# Shaping a nanobody against YbeY

The target is the endoribonuclease YbeY from an unclassified member of candidate division Zixibacteria. The site combines several helices with neighbouring loops, and the binder is a 116-residue nanobody. All structures and binding outcomes here are computed, not measured.

Target sequence: MQVNIFSDSDRRIPRKKIRELISLIEEEEEPPDSTINIIFVRDRKIALLNRNYRGKSGVTDVLSFNIDNEPGESNIFGEIYISTDTAARNAAIFKIGFHKEILHLCCHGLLHLLGYDHEKDDDAEIMEARERQYLGGVE

Starting nanobody: QLQLVESGGGLVQAGGSLRLSCTASGSTNIMGWFRQGPGKEREFVAYIRSYGGSTYYADSVKGRFTISRDNAKNTLYLQMNSLKSEDTAVYYCAAVDADDLAKVVWGKGTRVTVSS

The predicted pose of the binder on its target:
């Protein structure tokens, strides 16, 4: 699985740790051989995406979109948008390391692309266990 | 609007235990406990994510306090064991609104007094 990381933020992004995390998830989940785009944005952009694609007003921390490829185009599995503003705000308030928060959001976003959800308690418990497993693997 | 109500504070002797509760009126993303002792600034105690189960504790409470959450009751708990006089504070619940993560909401606080 190829990982492309784009950032429109001045904050340093833990690119090496992100690639390690995704490798751990790929090894266990065995996703299709494809590309994932991880795009770091600011609050304004993610709020716009949240409104346009989820019909919700307000800022969110992460949005994941599976991509339907046309024949002959690049095989993109999906895109993960993460707000560095929201990540930094949560990190500062709750004393989370900023890089730890970024890794958590990447993990959460990728598991959503893989079909995990947390709408029902049983499903949430499964997703939580997978998140702990993968995040524990990169420390 | 998201509202948080703490309860469970009181007077307890050193070495004792107390359990704090915080009930949220709506969906939250991250919830946590903070405290403000006499003449001190508000300080972080612990957090828990609504999903993923990740927890983190301030060094001063690690091993003595346990944060937990009951999603069915929309309630955050703080089990405080082996209490010390320096744990005397007003304890505040804080939460990030799941519908707008730019919004952080604070409770009014519940007082904990640890006597020697």
């Amino acid at each position: 699985m190829q990982v492309n990381i784009f950032s429109d933020s001045d904050r340093r992004i833990p690119r090496k740790k992100i690639r390690e995390l995704i490798s751990l998830i790929e090894e266990e989940e065995e996703p299709p051989d494809s590309t994932i785009n991880i795009i770091f944005v600011r609050d304004r952009k993610i709020a716009l995406l949240n409104r346009n694609y989820r019909g919700k007003s307000g800022v969110t921390d992460v949005l994941s979109f599976n991509i339907d490829n046309e024949p002959g185009e690049s095989n993109i599995f999906g895109e993960i948008y993460i707000s560095t503003d929201t990540a930094a705000r949560n990190a500062a308030i709750f004393k989370i390391g900023f890089h730890k928060e970024i890794l958590h959001l990447c993990c959460h976003g990728l598991l959503h692309l893989l079909g995990y959800d947390h709408e029902k308690d049983d499903d949430a418990e499964i997703m939580e266990a997978r998140e702990r497993q993968y995040l524990g693997g990169v420390e | 609007q998201l509202q948080l109500v703490e309860s469970g504070g009181g007077l307890v002797q050193a070495g004792g235990s107390l359990r704090l509760s915080c009930t949220a009126s709506g969906s939250t993303n991250i919830m946590g406990w903070f405290r403000q002792g006499p003449g001190k600034e508000r300080e972080f105690v612990a957090y828990i994510r609504s999903y993923g189960g990740s927890t983190y504790y301030a060094d001063s409470v690690k091993g003595r306090f346990t944060i937990s959450r009951d999603n069915a009751k929309n309630t955050l708990y703080l089990q405080m064991n082996s209490l010390k006089s320096e744990d005397t504070a007003v304890y505040y619940c804080a939460a990030v609104d799941a519908d707008d993560l730019a919004k952080v909401v604070w409770g009014k606080g519940t007082r904990v007094t640890v006597s020697s």

Numbering runs sequentially along each chain, without an antibody scheme.

At the start, binder Ile30, Phe34, Phe44, Tyr47 and Val96 gather around target Phe94. Binder Arg49 forms a salt bridge with target Glu101, while binder Asp100 and Leu101 hydrogen-bond to the backbone of target Val59. Each design makes substitutions in the best design so far and is compared with it.

## Design 1

Would you expect Gly52Asn/Ala94Met/Leu101Ile to destabilise the binder–target complex?

Result: Yes, the complex is likely greatly destabilised. Beforehand, binder Gly52 makes a backbone hydrogen bond to target Glu128, binder Ala94 grazes target Phe94, and binder Leu101 rests against target Thr60, Asp61 and Thr86. The variant cannot be placed reliably. A longer methionine, or isoleucine's branch near the backbone, may spoil the fit.

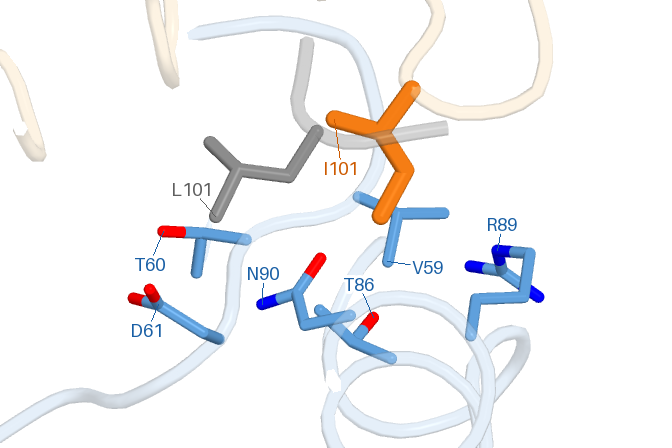
Leu101Ile near target Val59, Thr60, Asp61 and Thr86, with the old side chain gray, the new one orange and target residues blue. In every panel, a dashed line is a polar contact in that particular model; the text goes by what most predictions agree on, which may be fewer bonds.

## Design 2

What's the likely effect of Ser50Asn/Val96Leu/Leu101Gln?

Result: Likely a loss in binding. Binder Ser50 only brushes target Glu128, but the other substitutions alter firmer contacts. Leucine may crowd target Phe94, and glutamine puts a polar amide where binder Leu101 meets the target loop. No dependable pose emerges to support either explanation, and the starting design stays.

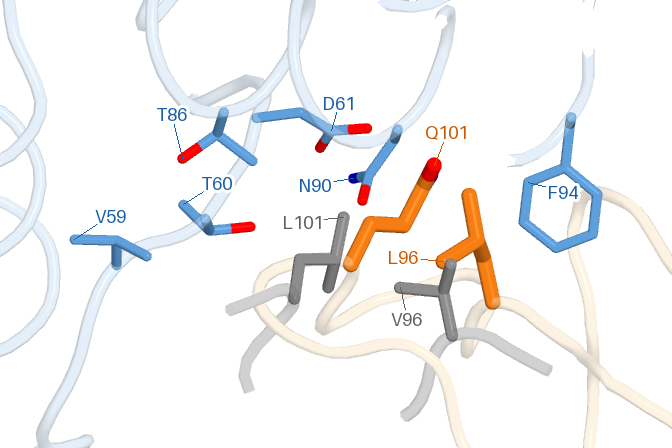
Leu101Gln and Val96Leu with target Val59, Thr86 and Phe94.

## Design 3

Does Gly52Ser/Gly53Asn/Ala102Ser render the binder less effective at binding the target?

Result: No, it is predicted to be more effective, and all three substitutions carry forward. Binder Ser52 lies against target Glu128, replacing glycine's backbone hydrogen bond, and binder Asn53 grazes the same residue. Binder Ser102 only skims target Val59 and Arg89, whereas alanine sat against that valine. These contacts do not clearly explain the gain, though replacing two flexible glycines may steady the binder loop.

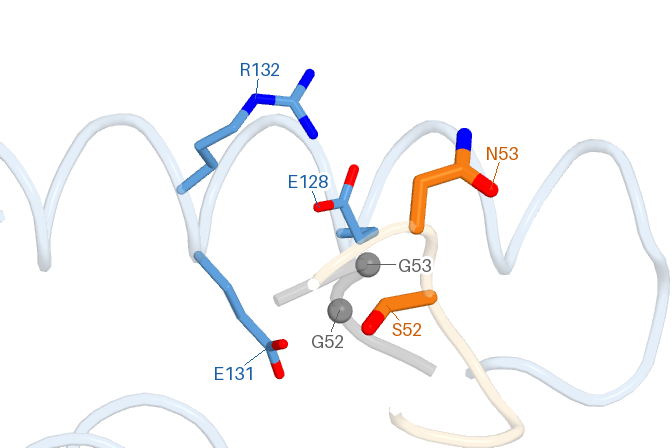
Gly52Ser and Gly53Asn with target Glu128, Glu131 and Arg132.

## Design 4

Would you expect Gly32Asp/Tyr56Trp/Leu101Glu to destabilise the complex?

Result: Yes, it is likely severely destabilised. Binder Gly32 and Tyr56 lightly touch target Phe94 and Lys100, respectively, and binder Leu101 lies against target Asp61. The variant has no reliable pose. Placing one carboxylate beside an aromatic ring and another beside an acid could cost both hydration and charge compatibility.

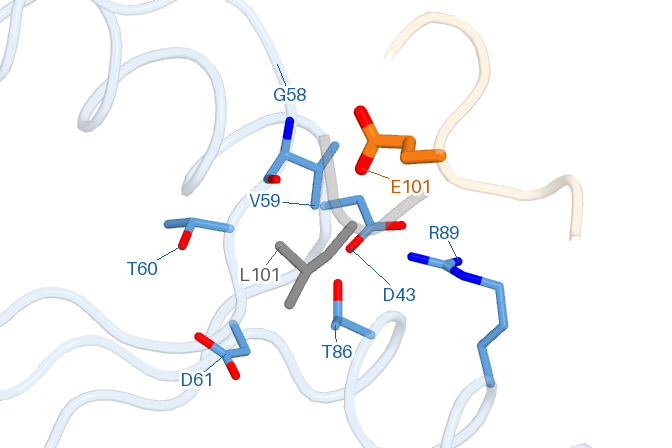
Leu101Glu, overlaid on the earlier pose, with target Val59, Asp61 and Arg89.

## Design 5

What's the likely effect of Tyr51Phe/Asn53Ser/Ser102Phe?

Result: Likely a large loss in binding. Binder Tyr51, which leans on target His118, loses its hydroxyl, while binder Asn53 has little contact to lose. At binder position 102, a bulky ring may not fit beside target Val59 and Arg89. With the new arrangement uncertain, no single substitution can be blamed.

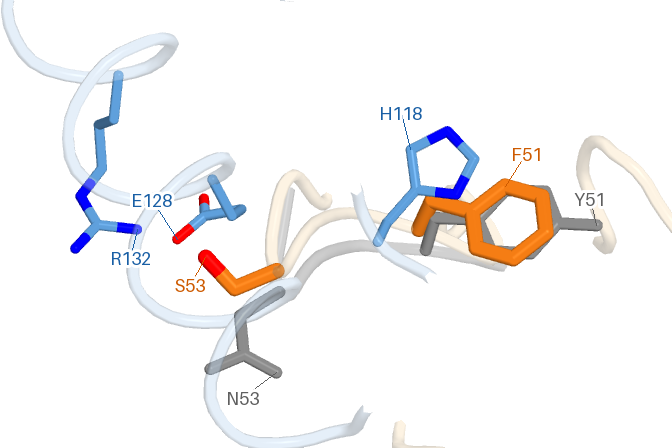
Tyr51Phe and Asn53Ser, overlaid on the earlier pose, with target His118 and Glu128.

## Design 6

Does Asn29Tyr/Asn53Gly/Ser102Ala make the binder less effective?

Result: Yes, it is predicted to be far less effective. Two substitutions restore starting residues, perhaps undoing part of the earlier gain. The other puts a large ring where binder Asn29 just reaches target Asp61 and Asn90. The model finds no convincing placement, leaving the cause open.

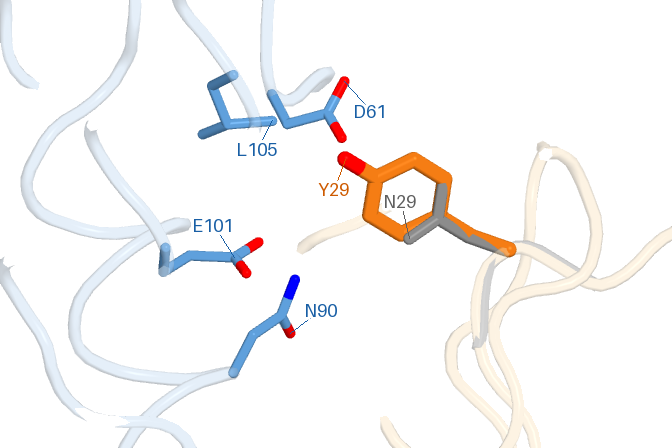
Asn29Tyr, overlaid on the earlier pose, with target Asp61 and Asn90.

## Design 7

Would you expect Tyr47Phe/Asn53Gln/Ser102Ile to destabilise the complex?

Result: Yes, it is likely much less stable. Binder Tyr47 sits against target Phe94 and Ile96, and the other two positions make only glancing contacts. Phenylalanine keeps the ring and glutamine keeps the amide, yet no trustworthy pose remains. Isoleucine might crowd target Val59, but the contacts do not settle this.

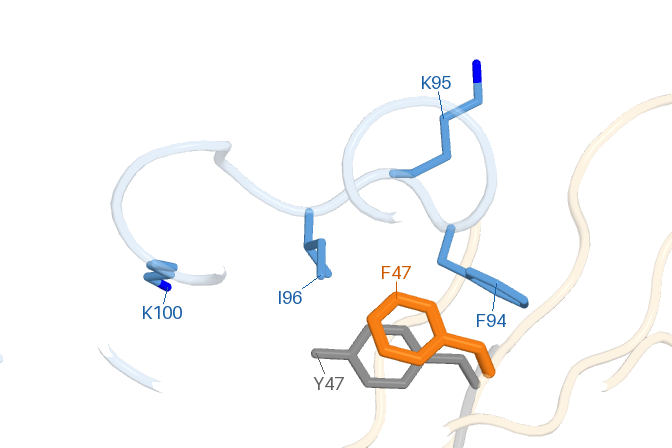
Tyr47Phe with target Phe94, Lys95 and Ile96.

## Design 8

What's the likely effect of Asn29Tyr/Asn53Gly/Asp100Asn?

Result: Likely a steep loss in binding. Binder Asp100 nestles against target Gly58 and hydrogen-bonds to the backbone of target Val59, and a neutral amide may hold this loop less well. The other two substitutions also appear in design 6, which likewise lacks a reliable pose, so the lost charge need not be responsible.

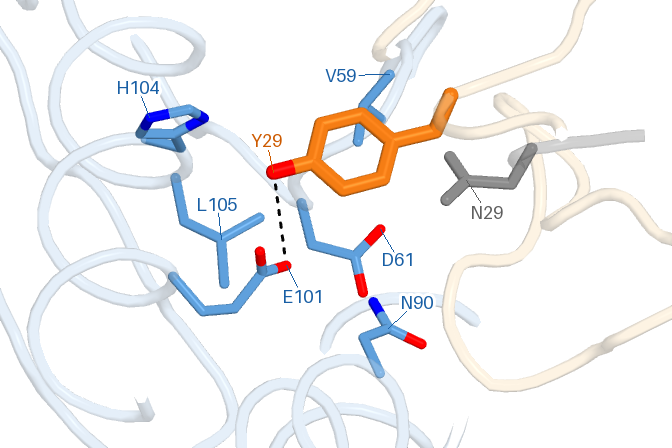
Asn29Tyr with target Val59, Asp61 and Asn90.

## Design 9

Does Ile30Ala/Tyr51Asp/Ser52Gly render the binder less effective?

Result: Yes, it is expected to be much less effective. Binder Ile30 contacts target Asn90 and Phe94, binder Tyr51 meets target His118, and binder Ser52 meets target Glu128. All three residues shrink, which plausibly strips away packing across the site. The variant's position on the target is unresolved.

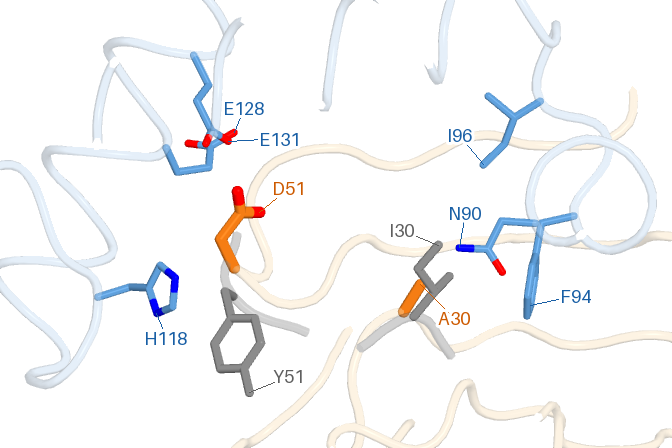
Tyr51Asp and Ile30Ala, overlaid on the earlier pose, with target Asn90, Phe94 and His118.

## Design 10

Would you expect Asn29Tyr/Ile30Ser/Ser50Trp to destabilise the complex?

Result: Yes, it is likely strongly destabilised. Serine removes the hydrophobic surface that binder Ile30 offers target Phe94. Large rings also replace binder Asn29, which scarcely reaches the target, and binder Ser50, which has no consistent contact. Lost packing or crowding could explain why no credible pose appears.

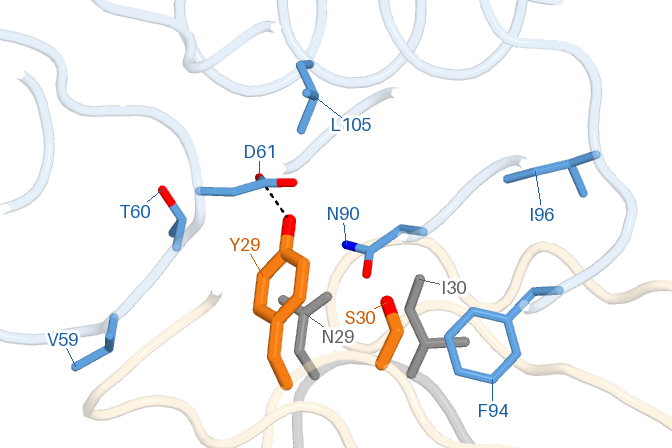
Asn29Tyr and Ile30Ser with target Asp61, Asn90 and Phe94.

## Design 11

What's the likely effect of Tyr47Met/Asn53Phe/Asp99Glu?

Result: Likely a gain in binding, making this the best design so far. Binder Met47 keeps tyrosine's contacts with target Phe94 and Ile96, and its flexible, nonpolar chain may fit them better. Binder Phe53 has no persistent target contact, while binder Glu99 brushes target Gly58 and Val59, much as aspartate did. All three carry forward, and their contributions cannot be separated.

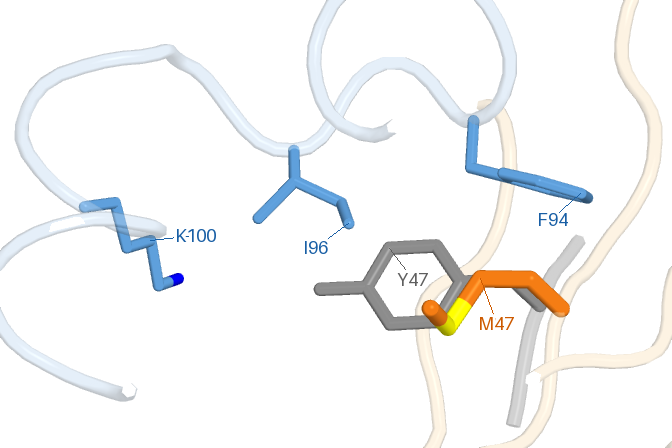
Tyr47Met with target Phe94, Ile96 and Lys100.

## Design 12

Does Arg49Pro/Tyr51Phe/Ser52Arg make the binder less effective?

Result: Yes, it is predicted to be far less effective. In the best design so far, binder Arg49 pairs with target Glu101, and both it and binder Tyr51 hydrogen-bond to target His104. Proline and phenylalanine side chains cannot supply these bonds. The new arginine could in principle pair with target Glu128, but no reliable pose supports that.

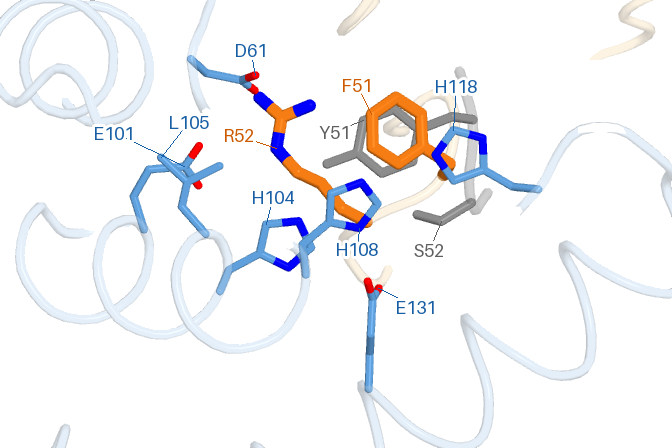
Ser52Arg and Tyr51Phe, overlaid on the earlier pose, with target His104, His108, His118 and Glu131.

## Design 13

Would you expect Arg49Val/Tyr51Val/Ser102Gly to destabilise the complex?

Result: Yes, it is likely greatly destabilised. Short, nonpolar valines can reproduce neither the salt bridge to target Glu101 nor tyrosine's reach to target His104, His108 and His118. Glycine removes a side chain that now rests on target Val59. These losses may together explain why the variant cannot be confidently positioned.

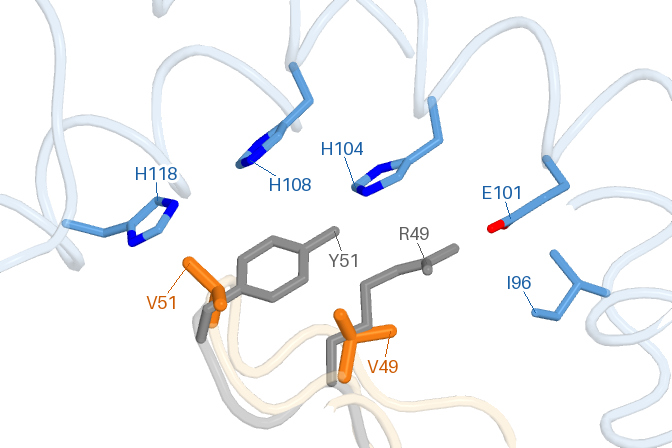
Tyr51Val and Arg49Val, overlaid on the earlier pose, with target Glu101, His104 and His118.

## Design 14

What's the likely effect of Met47Tyr/Ser52Gly/Glu99Asp?

Result: Likely a large loss in binding. All three restore starting residues, and the contacts change little. Binder Tyr47 still meets target Phe94 and Ile96, and binder Asp99 still skims target Gly58 and Val59. Binder Gly52, however, only grazes target Glu128, where serine sat snugly. That may contribute, but hardly explains the size of the loss.

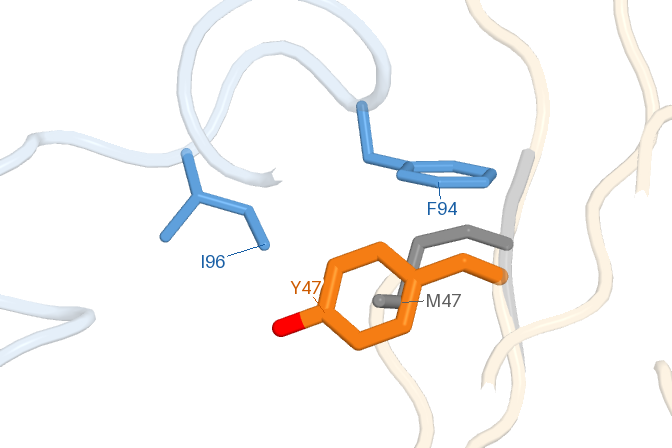
Met47Tyr with target Phe94 and Ile96.

## Design 15

Does Met47Tyr/Phe53Gly/Asp100Asn render the binder less effective?

Result: Yes, it is expected to be much less effective. A rigid ring returns beside target Phe94, glycine may loosen the binder loop, and binder Asp100 loses its charge next to the backbone of target Val59. Any of these could matter, but the new contacts are too uncertain to interpret.

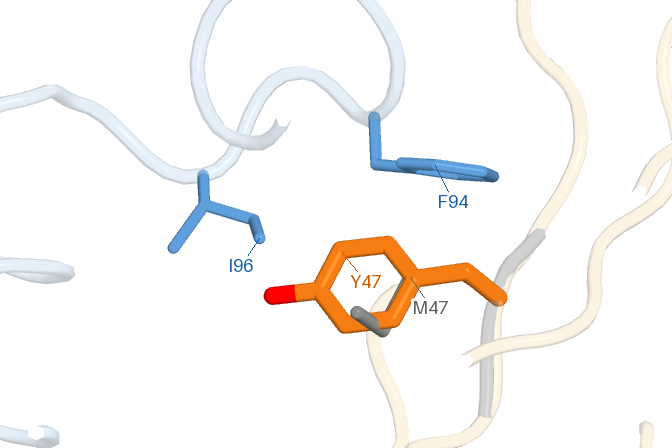
Met47Tyr, overlaid on the earlier pose, with target Phe94 and Ile96.

## Design 16

Would you expect Asn29Tyr/Met47Tyr/Glu99Asp to destabilise the complex?

Result: Yes, it is likely far less stable. Design 14 shares two of these substitutions and retains a pose, whereas this variant, like each earlier one carrying Asn29Tyr, has no dependable placement. Tyrosine may be too bulky near target Asp61 and Asn90, although it is not tested alone.

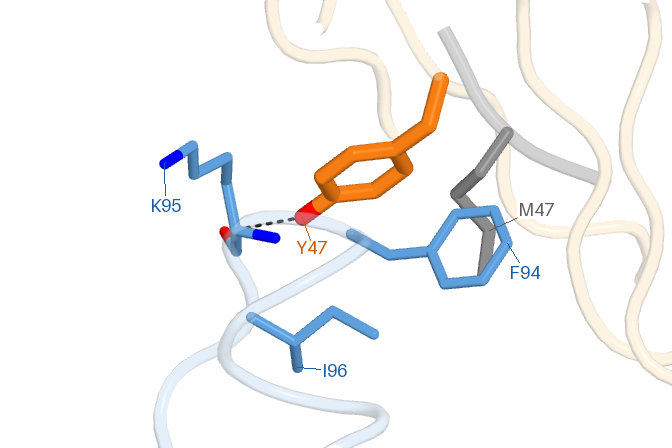
Met47Tyr with target Phe94, Lys95 and Ile96.

## Design 17

What's the likely effect of Arg49Asn/Tyr51Trp/Tyr56Pro?

Result: Likely a major loss in binding. Asparagine lacks the charge to pair with target Glu101, and tryptophan may fit poorly among the target histidines. Binder Tyr56 only brushes target Phe94, Lys95 and Ile96, but proline could distort the binder backbone. No reliable pose distinguishes these possibilities.

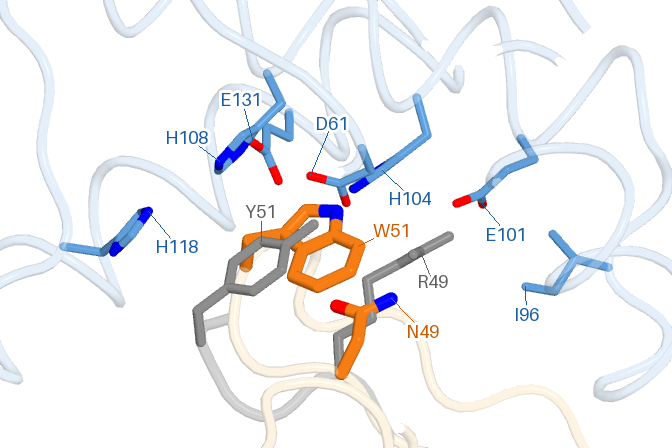
Tyr51Trp and Arg49Asn, overlaid on the earlier pose, with target Glu101, His104 and His118.

## What does this target want from a binder?

Design 11 is the overall best, predicted to bind far better than the start. It carries Tyr47Met/Gly52Ser/Gly53Phe/Asp99Glu/Ala102Ser.

Final nanobody: QLQLVESGGGLVQAGGSLRLSCTASGSTNIMGWFRQGPGKEREFVAMIRSYSFSTYYADSVKGRFTISRDNAKNTLYLQMNSLKSEDTAVYYCAAVDAEDLSKVVWGKGTRVTVSS

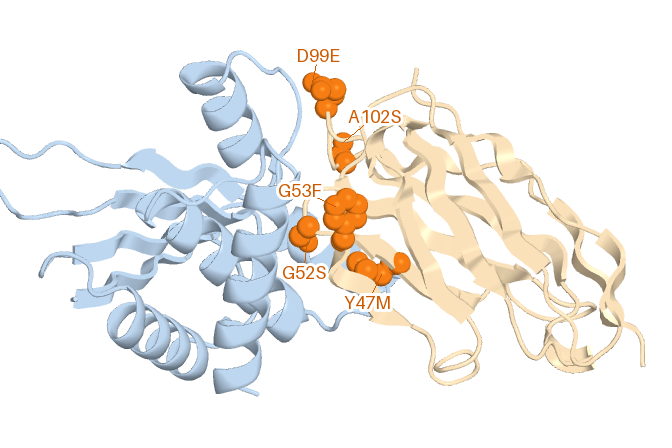
The final complex, with the target pale blue, the binder pale orange and side chains that differ from the start as orange spheres.

The interface is confidently modelled and has three parts. Around target Ile93, Phe94 and Ile96, the predictions favour hydrophobic side chains: binder Ile30, Phe34, Phe44, Met47, Val96 and Val104.

Near target Glu101 and the histidines, they favour a long, positive side chain at binder position 49 and a hydroxyl-bearing ring at 51, with the small binder Ser52 against target Glu128.

Along the target loop from Gly58 to Asp61, they favour the binder's acidic Asp100, nonpolar Leu101 and small Ser102. The leucine's backbone also hydrogen-bonds to target Val59 and Arg89.

The predictions disfavour designs that shrink binder Ile30, replace binder Arg49, Tyr51, Asp100 or Leu101, or add bulk at binder positions 29 or 102. Because the substitutions always come in groups, each preference for a single position remains an inference.